Antibody Fv substitutions at the interface with a YlbF family regulator

The starting design is an antibody Fv that sits against the helices of its target, a YlbF family regulator from a Clostridiales bacterium. All structures and binding changes here are computed, not measured.

Target sequence: MEIMQAAEQLGRAIKESELYRRFESAKSAYENDQTLMGYLGEYQADKKTLERAGQMEEVDTHLVDTLNERIDELYKLVTENPVYIEYVGAQEAVNRLMEEVNIKITHTITGRMPCSHGCADCASCHHEHE

Starting design: VH: EVQLVESGGGLVQPGGSLRLSCAASGFFFGSLSIHWVRQAPGKGLEWVASIDLEDGETSYADSVKGRFTISADTSKNTAYLQMNSLRAEDTAVYYCARHNRDYDPLLPALKYWGQGTLVTVSS VL: DIQMTQSPSSLSASVGDRVTITCRASQSIGYAVAWYQQKPGKAPKLLIYSATRLQSGVPSRFSGSRSGTDFTLTISSLQPEDFATYYCQQVDLYPYTFGQGTKVEIK

Folding the sequences together gives this model.
Amino acid sequence: MEIMQAAEQLGRAIKESELYRRFESAKSAYENDQTLMGYLGEYQADKKTLERAGQMEEVDTHLVDTLNERIDELYKLVTENPVYIEYVGAQEAVNRLMEEVNIKITHTITGRMPCSHGCADCASCHHEHE
Amino acid sequence: EVQLVESGGGLVQPGGSLRLSCAASGFFFGSLSIHWVRQAPGKGLEWVASIDLEDGETSYADSVKGRFTISADTSKNTAYLQMNSLRAEDTAVYYCARHNRDYDPLLPALKYWGQGTLVTVSS
Amino acid sequence: DIQMTQSPSSLSASVGDRVTITCRASQSIGYAVAWYQQKPGKAPKLLIYSATRLQSGVPSRFSGSRSGTDFTLTISSLQPEDFATYYCQQVDLYPYTFGQGTKVEIK
């Protein structure tokens, strides 16, 4: 099997996996949730206003306090939203899959396990293949 | 796993220039910003600059503003830090870092770090 | 700029001790704090994001909390691999400043 052909087959397998399908579904739900997108837009706008207010020669402390209170409320509304929670979880899961794929490829090529568990520099790791 | 490798460090005279590169490997979802963080010998961490890959927006620490330029070439999966008018106080190990979207999308956090490249500015 | 005042600058502790490190922000920043661990000669490692959320793969003995502008990293039972320097970082407004660091040493 040609290397590029094998790479394409791997990409298709990942795309058809339950983890990737979960991620795509969660991403779509996240991006199409108009209430959540509204909160994110307000959050970003308020942070921009806060940055500008902090750059003024004289800082309006009442405005700063009001913006920070609104930002805290918006953060809570976003991060407690089930659609947001699922999106973050699904993204984390698919990224873990990609890490495992890389580990598997490396192990297959070299015959060695990566020294990622409890060993910072690999000098002290116990290797399986001597 | 995502690996970041910095290069381009070295010895340079005050007033000189140096360009750092940060090459990323591995595939991951969701990274939207690249950051440079430096650490002077025996000192703490100092954030230097960032670029948002979605809209190209950049930000700089006051200590480097006007002298350093951050950029990225997404087709090469590489970020750059152009450092001009270098001073002795710019001597540090320079790390590049990226977040991915398995962090909170509202609040960045730097999950992926390179091993650093040393820049020494000395007469 | 937002300053992060981290304390203590160093501490000595024994294996099994509960360790608490604090950062105070110079203004309200919500939950916009990350905590990092750094060992000599190594890049920082993310421990806690969004002030209270444990990064995947980080042991559950690490936790983060917020009270107003005071942020705390807690190690519930110190292990030999936890002797390192710890940094907080605010990520609310550019520039994303770090605390000065806390070196945790063997007693």

Numbering runs sequentially along each chain. In CDR-H3, heavy-chain Leu106 rests on a hydrophobic patch of target Leu40, Tyr43, Tyr75 and Val78. In CDR-H1, heavy-chain Phe27 and Phe29 cover another patch around target Met98. Light-chain Arg66 and Asp92 form salt bridges with target Asp72 and Lys47, respectively. Each variant is made from the parent, the best design so far.

1. With aspartate in place of light-chain Gly30 and leucine in place of light-chain Tyr31, predicted affinity roughly equals the parent's. In CDR-L1, Asp30 puts a negative charge beside target Asp72, and Leu31 gives up the tyrosine's contact with target Tyr75. The light-chain Arg66 salt bridge also goes, while the heavy chain trades a hydrogen bond to target Tyr84 for one to Tyr43. The contacts do not explain why this costs so little. The parent stays.

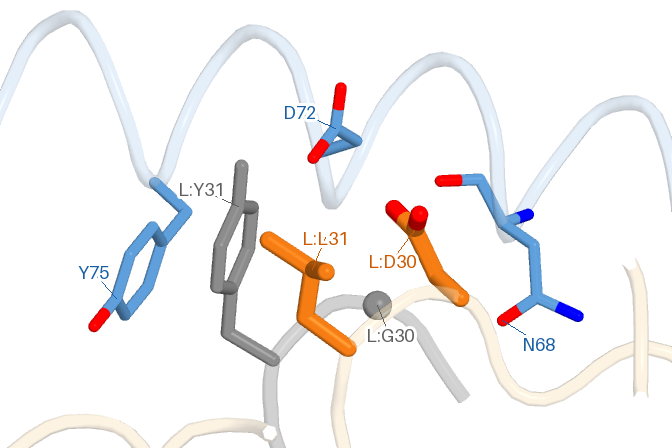
Light-chain Gly30 to aspartate and Tyr31 to leucine, with old side chains gray, new ones orange, and target Asn68, Asp72 and Tyr75 blue. Each close-up shows one of several predicted models, with close polar atoms joined by dashes; some don't hold up in repeat predictions, and the text doesn't count them.

2. For isoleucine in place of heavy-chain Leu106 and phenylalanine in place of light-chain Leu93, the computed binding verdict is favorable. Ile106 meets the same hydrophobic patch as leucine. In CDR-L3, Leu93 touches only target Glu51, whereas Phe93 also reaches Lys47 and Leu50. The ring probably buries more nonpolar surface, though either substitution could supply the gain. Both carry forward.

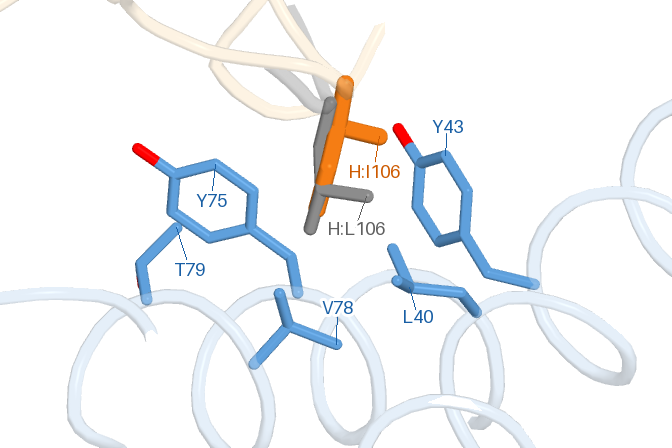
Heavy-chain Leu106 to isoleucine, with target Leu40, Tyr43, Tyr75, Val78 and Thr79.

3. The variant with serine in place of heavy-chain Phe28 and asparagine in place of light-chain Ser28 has lower estimated affinity than the parent. The phenylalanine lies against target Asn95, which the small serine only grazes. On the light chain, asparagine still touches target Asn68 but lacks the earlier hydrogen bond. Either loss may matter, and neither substitution is kept.

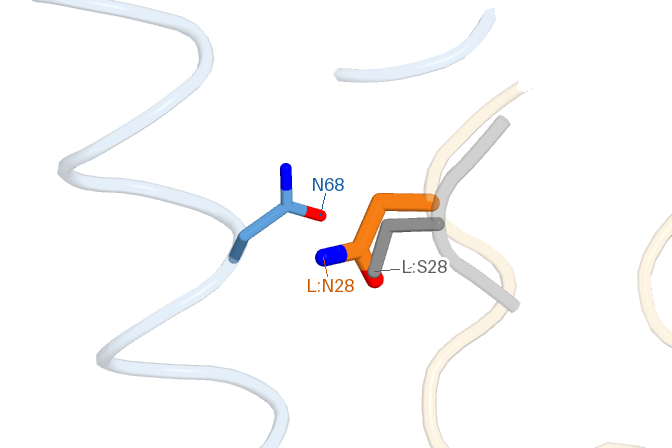
Light-chain Ser28 to asparagine, with target Asn68.

4. Histidine in place of light-chain Gly30 and asparagine in place of light-chain Ala32 produce tighter predicted binding. Glycine only brushes target Asp72, and alanine has no lasting contact. Now His30 hydrogen-bonds to target Asn68 and leans on Ile71, while Asn32 hydrogen-bonds to target Tyr43. The larger polar side chains seem to fill unused space while finding partners, and CDR-H3 gains packing too. The pair joins the parent.

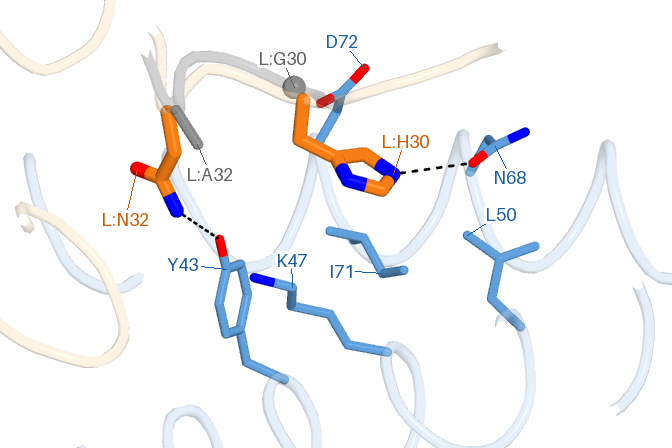
Light-chain Gly30 to histidine and Ala32 to asparagine, with target Tyr43, Asn68, Ile71 and Asp72.

5. With aspartate in place of heavy-chain Gly30 and valine in place of light-chain Ile29, the modelled interface is plausibly more stable. The glycine skims target Gln91, but Ile29 and both new residues have no consistent target contact. Heavy-chain Phe29 gains packing with target Gln91 and Asn95, losing Tyr20 and its backbone hydrogen bond to Asn95, and heavy-chain Leu107 picks up target Tyr75. The benefit may be indirect, through loop positioning. Both substitutions carry forward.

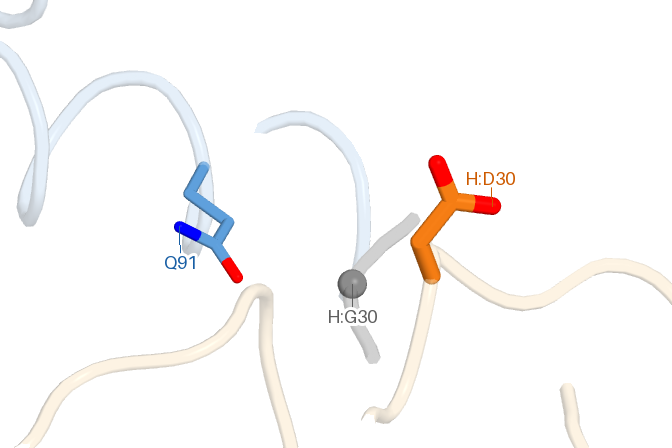
Heavy-chain Gly30 to aspartate, with target Gln91.

6. The predicted affinity conferred by leucine in place of heavy-chain Pro105 and phenylalanine in place of light-chain Tyr31 about matches the parent's. Leu105 adds target Leu40 and Tyr43 to proline's contact with Gln44, without evident benefit. Phe31 lies against target Asp72 and Tyr75 just as tyrosine does, suggesting that the hydroxyl contributes little. The parent is unchanged.

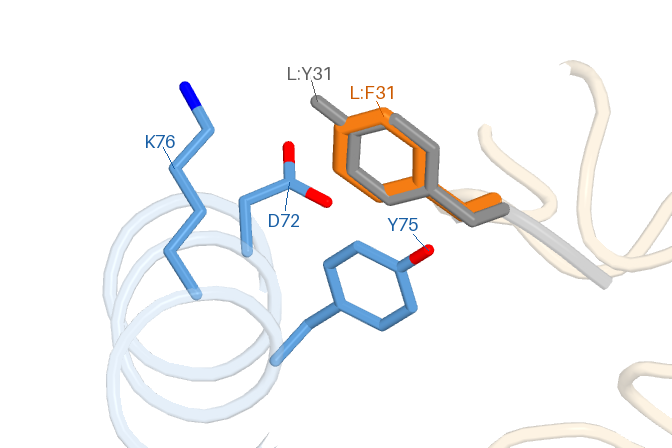
Light-chain Tyr31 to phenylalanine, with target Asp72, Tyr75 and Lys76.

7. For leucine in place of heavy-chain Ile106 and asparagine in place of light-chain His30, the computed verdict is strongly unfavorable. Leucine keeps the hydrophobic patch but misses target Tyr84, which isoleucine reaches in this parent. Asn30 still touches target Ile71, but its hydrogen bonds go to the Asn68 backbone and Asp72. Heavy-chain Phe29 and Pro105 also lose packing. Isoleucine's branching and histidine's ring may each fit better, though their shares cannot be separated. The parent stays.

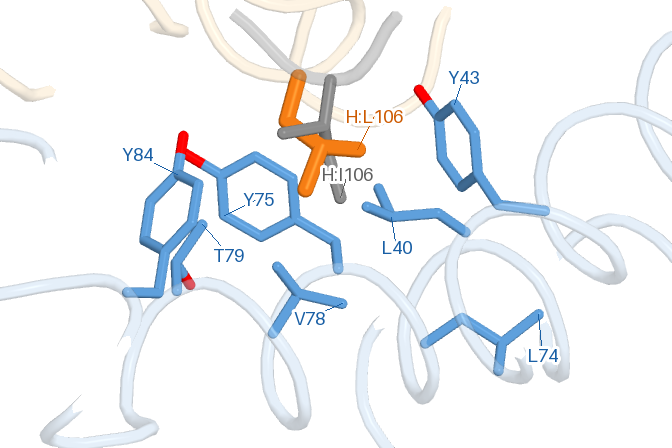
Heavy-chain Ile106 to leucine, with target Leu40, Tyr43, Tyr75, Val78 and Tyr84.

8. With tyrosine in place of heavy-chain Phe27 and leucine in place of heavy-chain Phe29, affinity is estimated to be close to the parent's. Tyr27 preserves the contact with target Met98. The smaller Leu29 holds target Phe23 but lets go of Gln91, Val94 and Asn95. A new hydrogen bond and packing between light-chain Tyr31 and target Lys76 may compensate. Neither substitution is adopted.

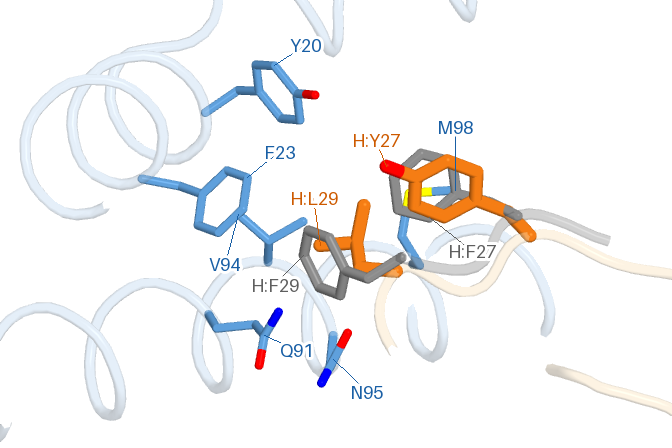
Heavy-chain Phe27 to tyrosine and Phe29 to leucine, with target Phe23, Gln91, Val94, Asn95 and Met98.

9. Glycine in place of heavy-chain Ile106 and valine in place of heavy-chain Leu107 produce weaker predicted binding. Glycine has no side chain to cover the hydrophobic patch and only skims target Thr79 and Tyr84. Val107 grazes target Tyr84, where leucine presses against both Tyr75 and Tyr84. The Fv shifts, bringing heavy-chain Pro105 onto the vacated patch and taking heavy-chain Phe29 off target Phe23 and Gln91. Lost nonpolar burial is the likely cause, and the variant is dropped.

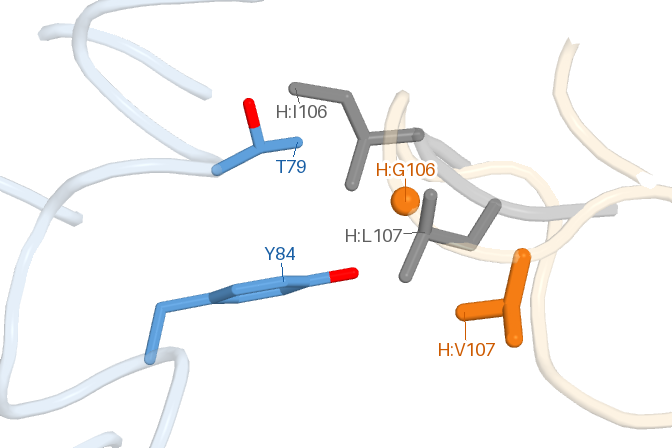
Heavy-chain Ile106 to glycine and Leu107 to valine, with the parent overlaid on the new pose beside target Thr79 and Tyr84.

10. With tyrosine in place of both heavy-chain Pro105 and light-chain His30, the interface is predicted to be far less stable. Tyr105 touches target Gln44, as proline does. Tyr30 retains target Ile71 and adds Asp72, but loses the hydrogen bond to Asn68. Light-chain Asn32 also loses its bond to target Tyr43, so the larger ring may disturb CDR-L1. The parent stays.

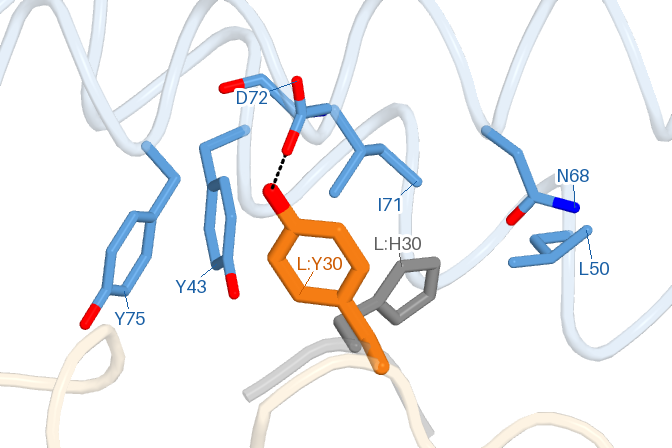
Light-chain His30 to tyrosine, with target Tyr43, Asn68, Ile71 and Asp72.

11. With phenylalanine in place of heavy-chain Asp102 and tyrosine in place of light-chain His30, predicted affinity trails the parent's by a wide margin. Asp102 makes a salt bridge with target Lys27, a hydrogen bond to Tyr87 and a backbone hydrogen bond to Gln91. Phe102 exchanges these for packing against target Phe23 and Gln91, probably a poor trade for the polar partners left behind. Tyr30 keeps the hydrogen bond to target Asn68 this time, though its bulk could still contribute. Neither is kept.

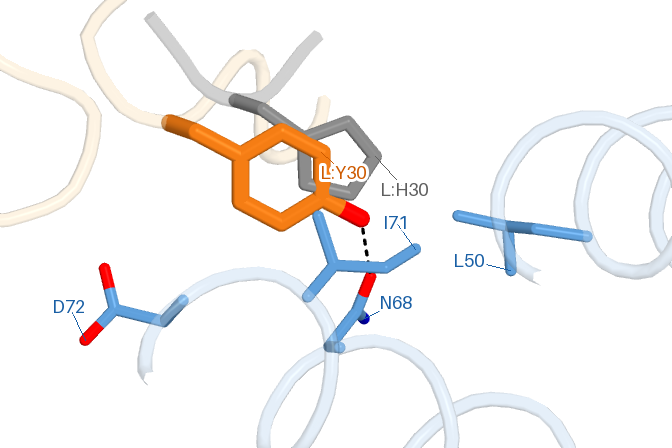
Light-chain His30 to tyrosine, with target Leu50, Asn68, Ile71 and Asp72.

12. The variant with asparagine in place of light-chain His30 and tyrosine in place of light-chain Arg53 is estimated to have lower affinity than the parent. Asn30 stays on target Ile71 but hydrogen-bonds to Asp72 instead of Asn68. In CDR-L2, the long, flexible arginine hydrogen-bonds to target Tyr75 and lies along Thr79, while tyrosine hardly reaches either. Heavy-chain Phe29 also loses most of its packing. Either substitution may be responsible, and both are dropped.

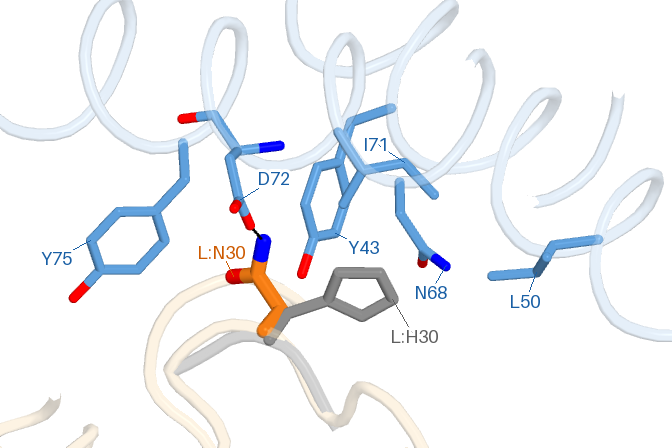
Light-chain His30 to asparagine, with target Asn68, Ile71, Asp72 and Tyr75.

13. With asparagine in place of heavy-chain Arg101 and glutamine in place of heavy-chain Tyr103, the modelled interface is plausibly as stable as before. Arginine rests on target Val88 and Gln91, while the shorter asparagine just brushes Gln91. Gln103 replaces tyrosine's hydrogen bond to target Gln44 with one to Gln91, and light-chain Ser50 gains contact with target Tyr75. These exchanges appear to balance, and the parent remains.

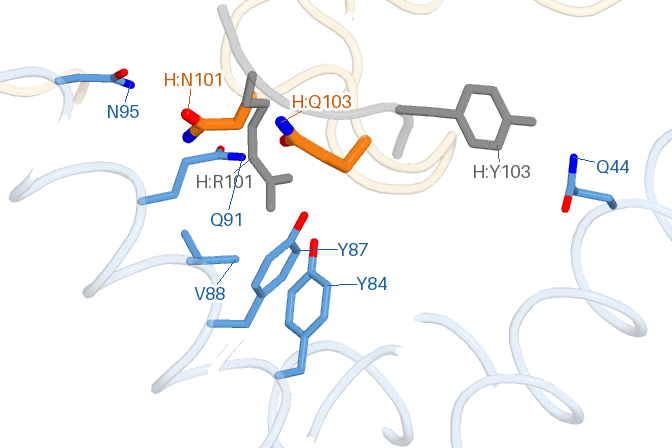
Heavy-chain Arg101 to asparagine and Tyr103 to glutamine, with target Gln44, Val88 and Gln91.

14. For aspartate in place of heavy-chain Asn100 and tyrosine in place of heavy-chain Pro105, the computed binding verdict is neutral. Asn100 has no stable contact, and aspartate only grazes target Asn95. Where proline meets just target Gln44, Tyr105 covers Leu40, Tyr43 and Gln44, hydrogen-bonding to Gln44 and the Leu40 backbone. The contacts do not explain the lack of gain. Tolerance of Tyr105 here suggests that light-chain Tyr30 is the larger problem in variant 10. The parent stays.

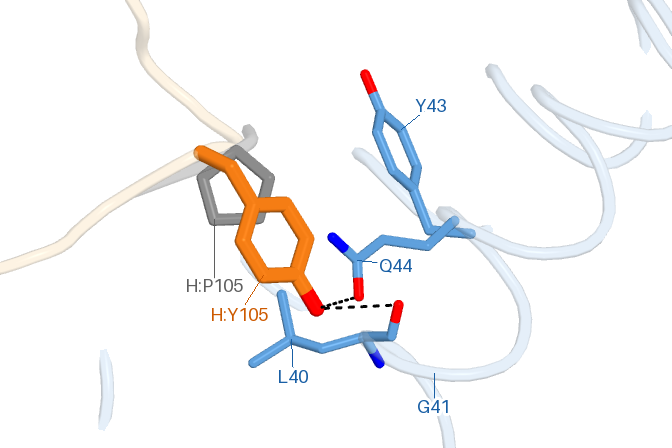
Heavy-chain Pro105 to tyrosine, with target Leu40, Gly41, Tyr43 and Gln44.

The best design is variant 5, predicted to bind far better than the start. It carries heavy-chain Asp30 and Ile106 with light-chain Val29, His30, Asn32 and Phe93.

Final design: VH: EVQLVESGGGLVQPGGSLRLSCAASGFFFDSLSIHWVRQAPGKGLEWVASIDLEDGETSYADSVKGRFTISADTSKNTAYLQMNSLRAEDTAVYYCARHNRDYDPILPALKYWGQGTLVTVSS VL: DIQMTQSPSSLSASVGDRVTITCRASQSVHYNVAWYQQKPGKAPKLLIYSATRLQSGVPSRFSGSRSGTDFTLTISSLQPEDFATYYCQQVDFYPYTFGQGTKVEIK

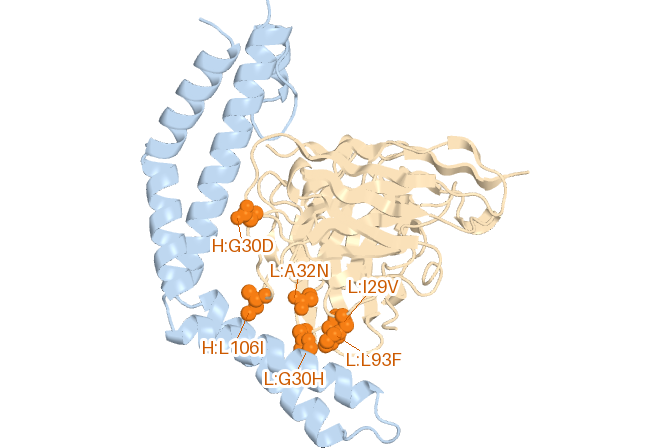
The final complex, with the target pale blue, the Fv pale orange and side chains that differ from the start as orange spheres.

Against this target, the predictions favor a hydrophobic CDR-H3 anchor surrounded by matched polar contacts, although paired substitutions make each single-residue preference an inference. Heavy-chain Ile106 and Leu107 supply branched aliphatic bulk for target Leu40, Tyr43, Tyr75, Val78 and Tyr84. Light-chain His30 offers a compact polar ring to target Asn68 and Ile71, light-chain Asn32 an amide to target Tyr43, and light-chain Phe93 an aromatic face near target Leu50. The predictions also support keeping acidic heavy-chain Asp102 opposite target Lys27 and light-chain Arg53 beside target Tyr75, along with the apparently indirect pair of heavy-chain Asp30 and light-chain Val29.

They disfavor shrinking the anchor, and every variant that replaces light-chain His30 with tyrosine or asparagine fares worse. So does giving up heavy-chain Phe28 and light-chain Ser28 together. Larger side chains at heavy-chain position 105 can add contacts, but bring no predicted gain in the combinations tried.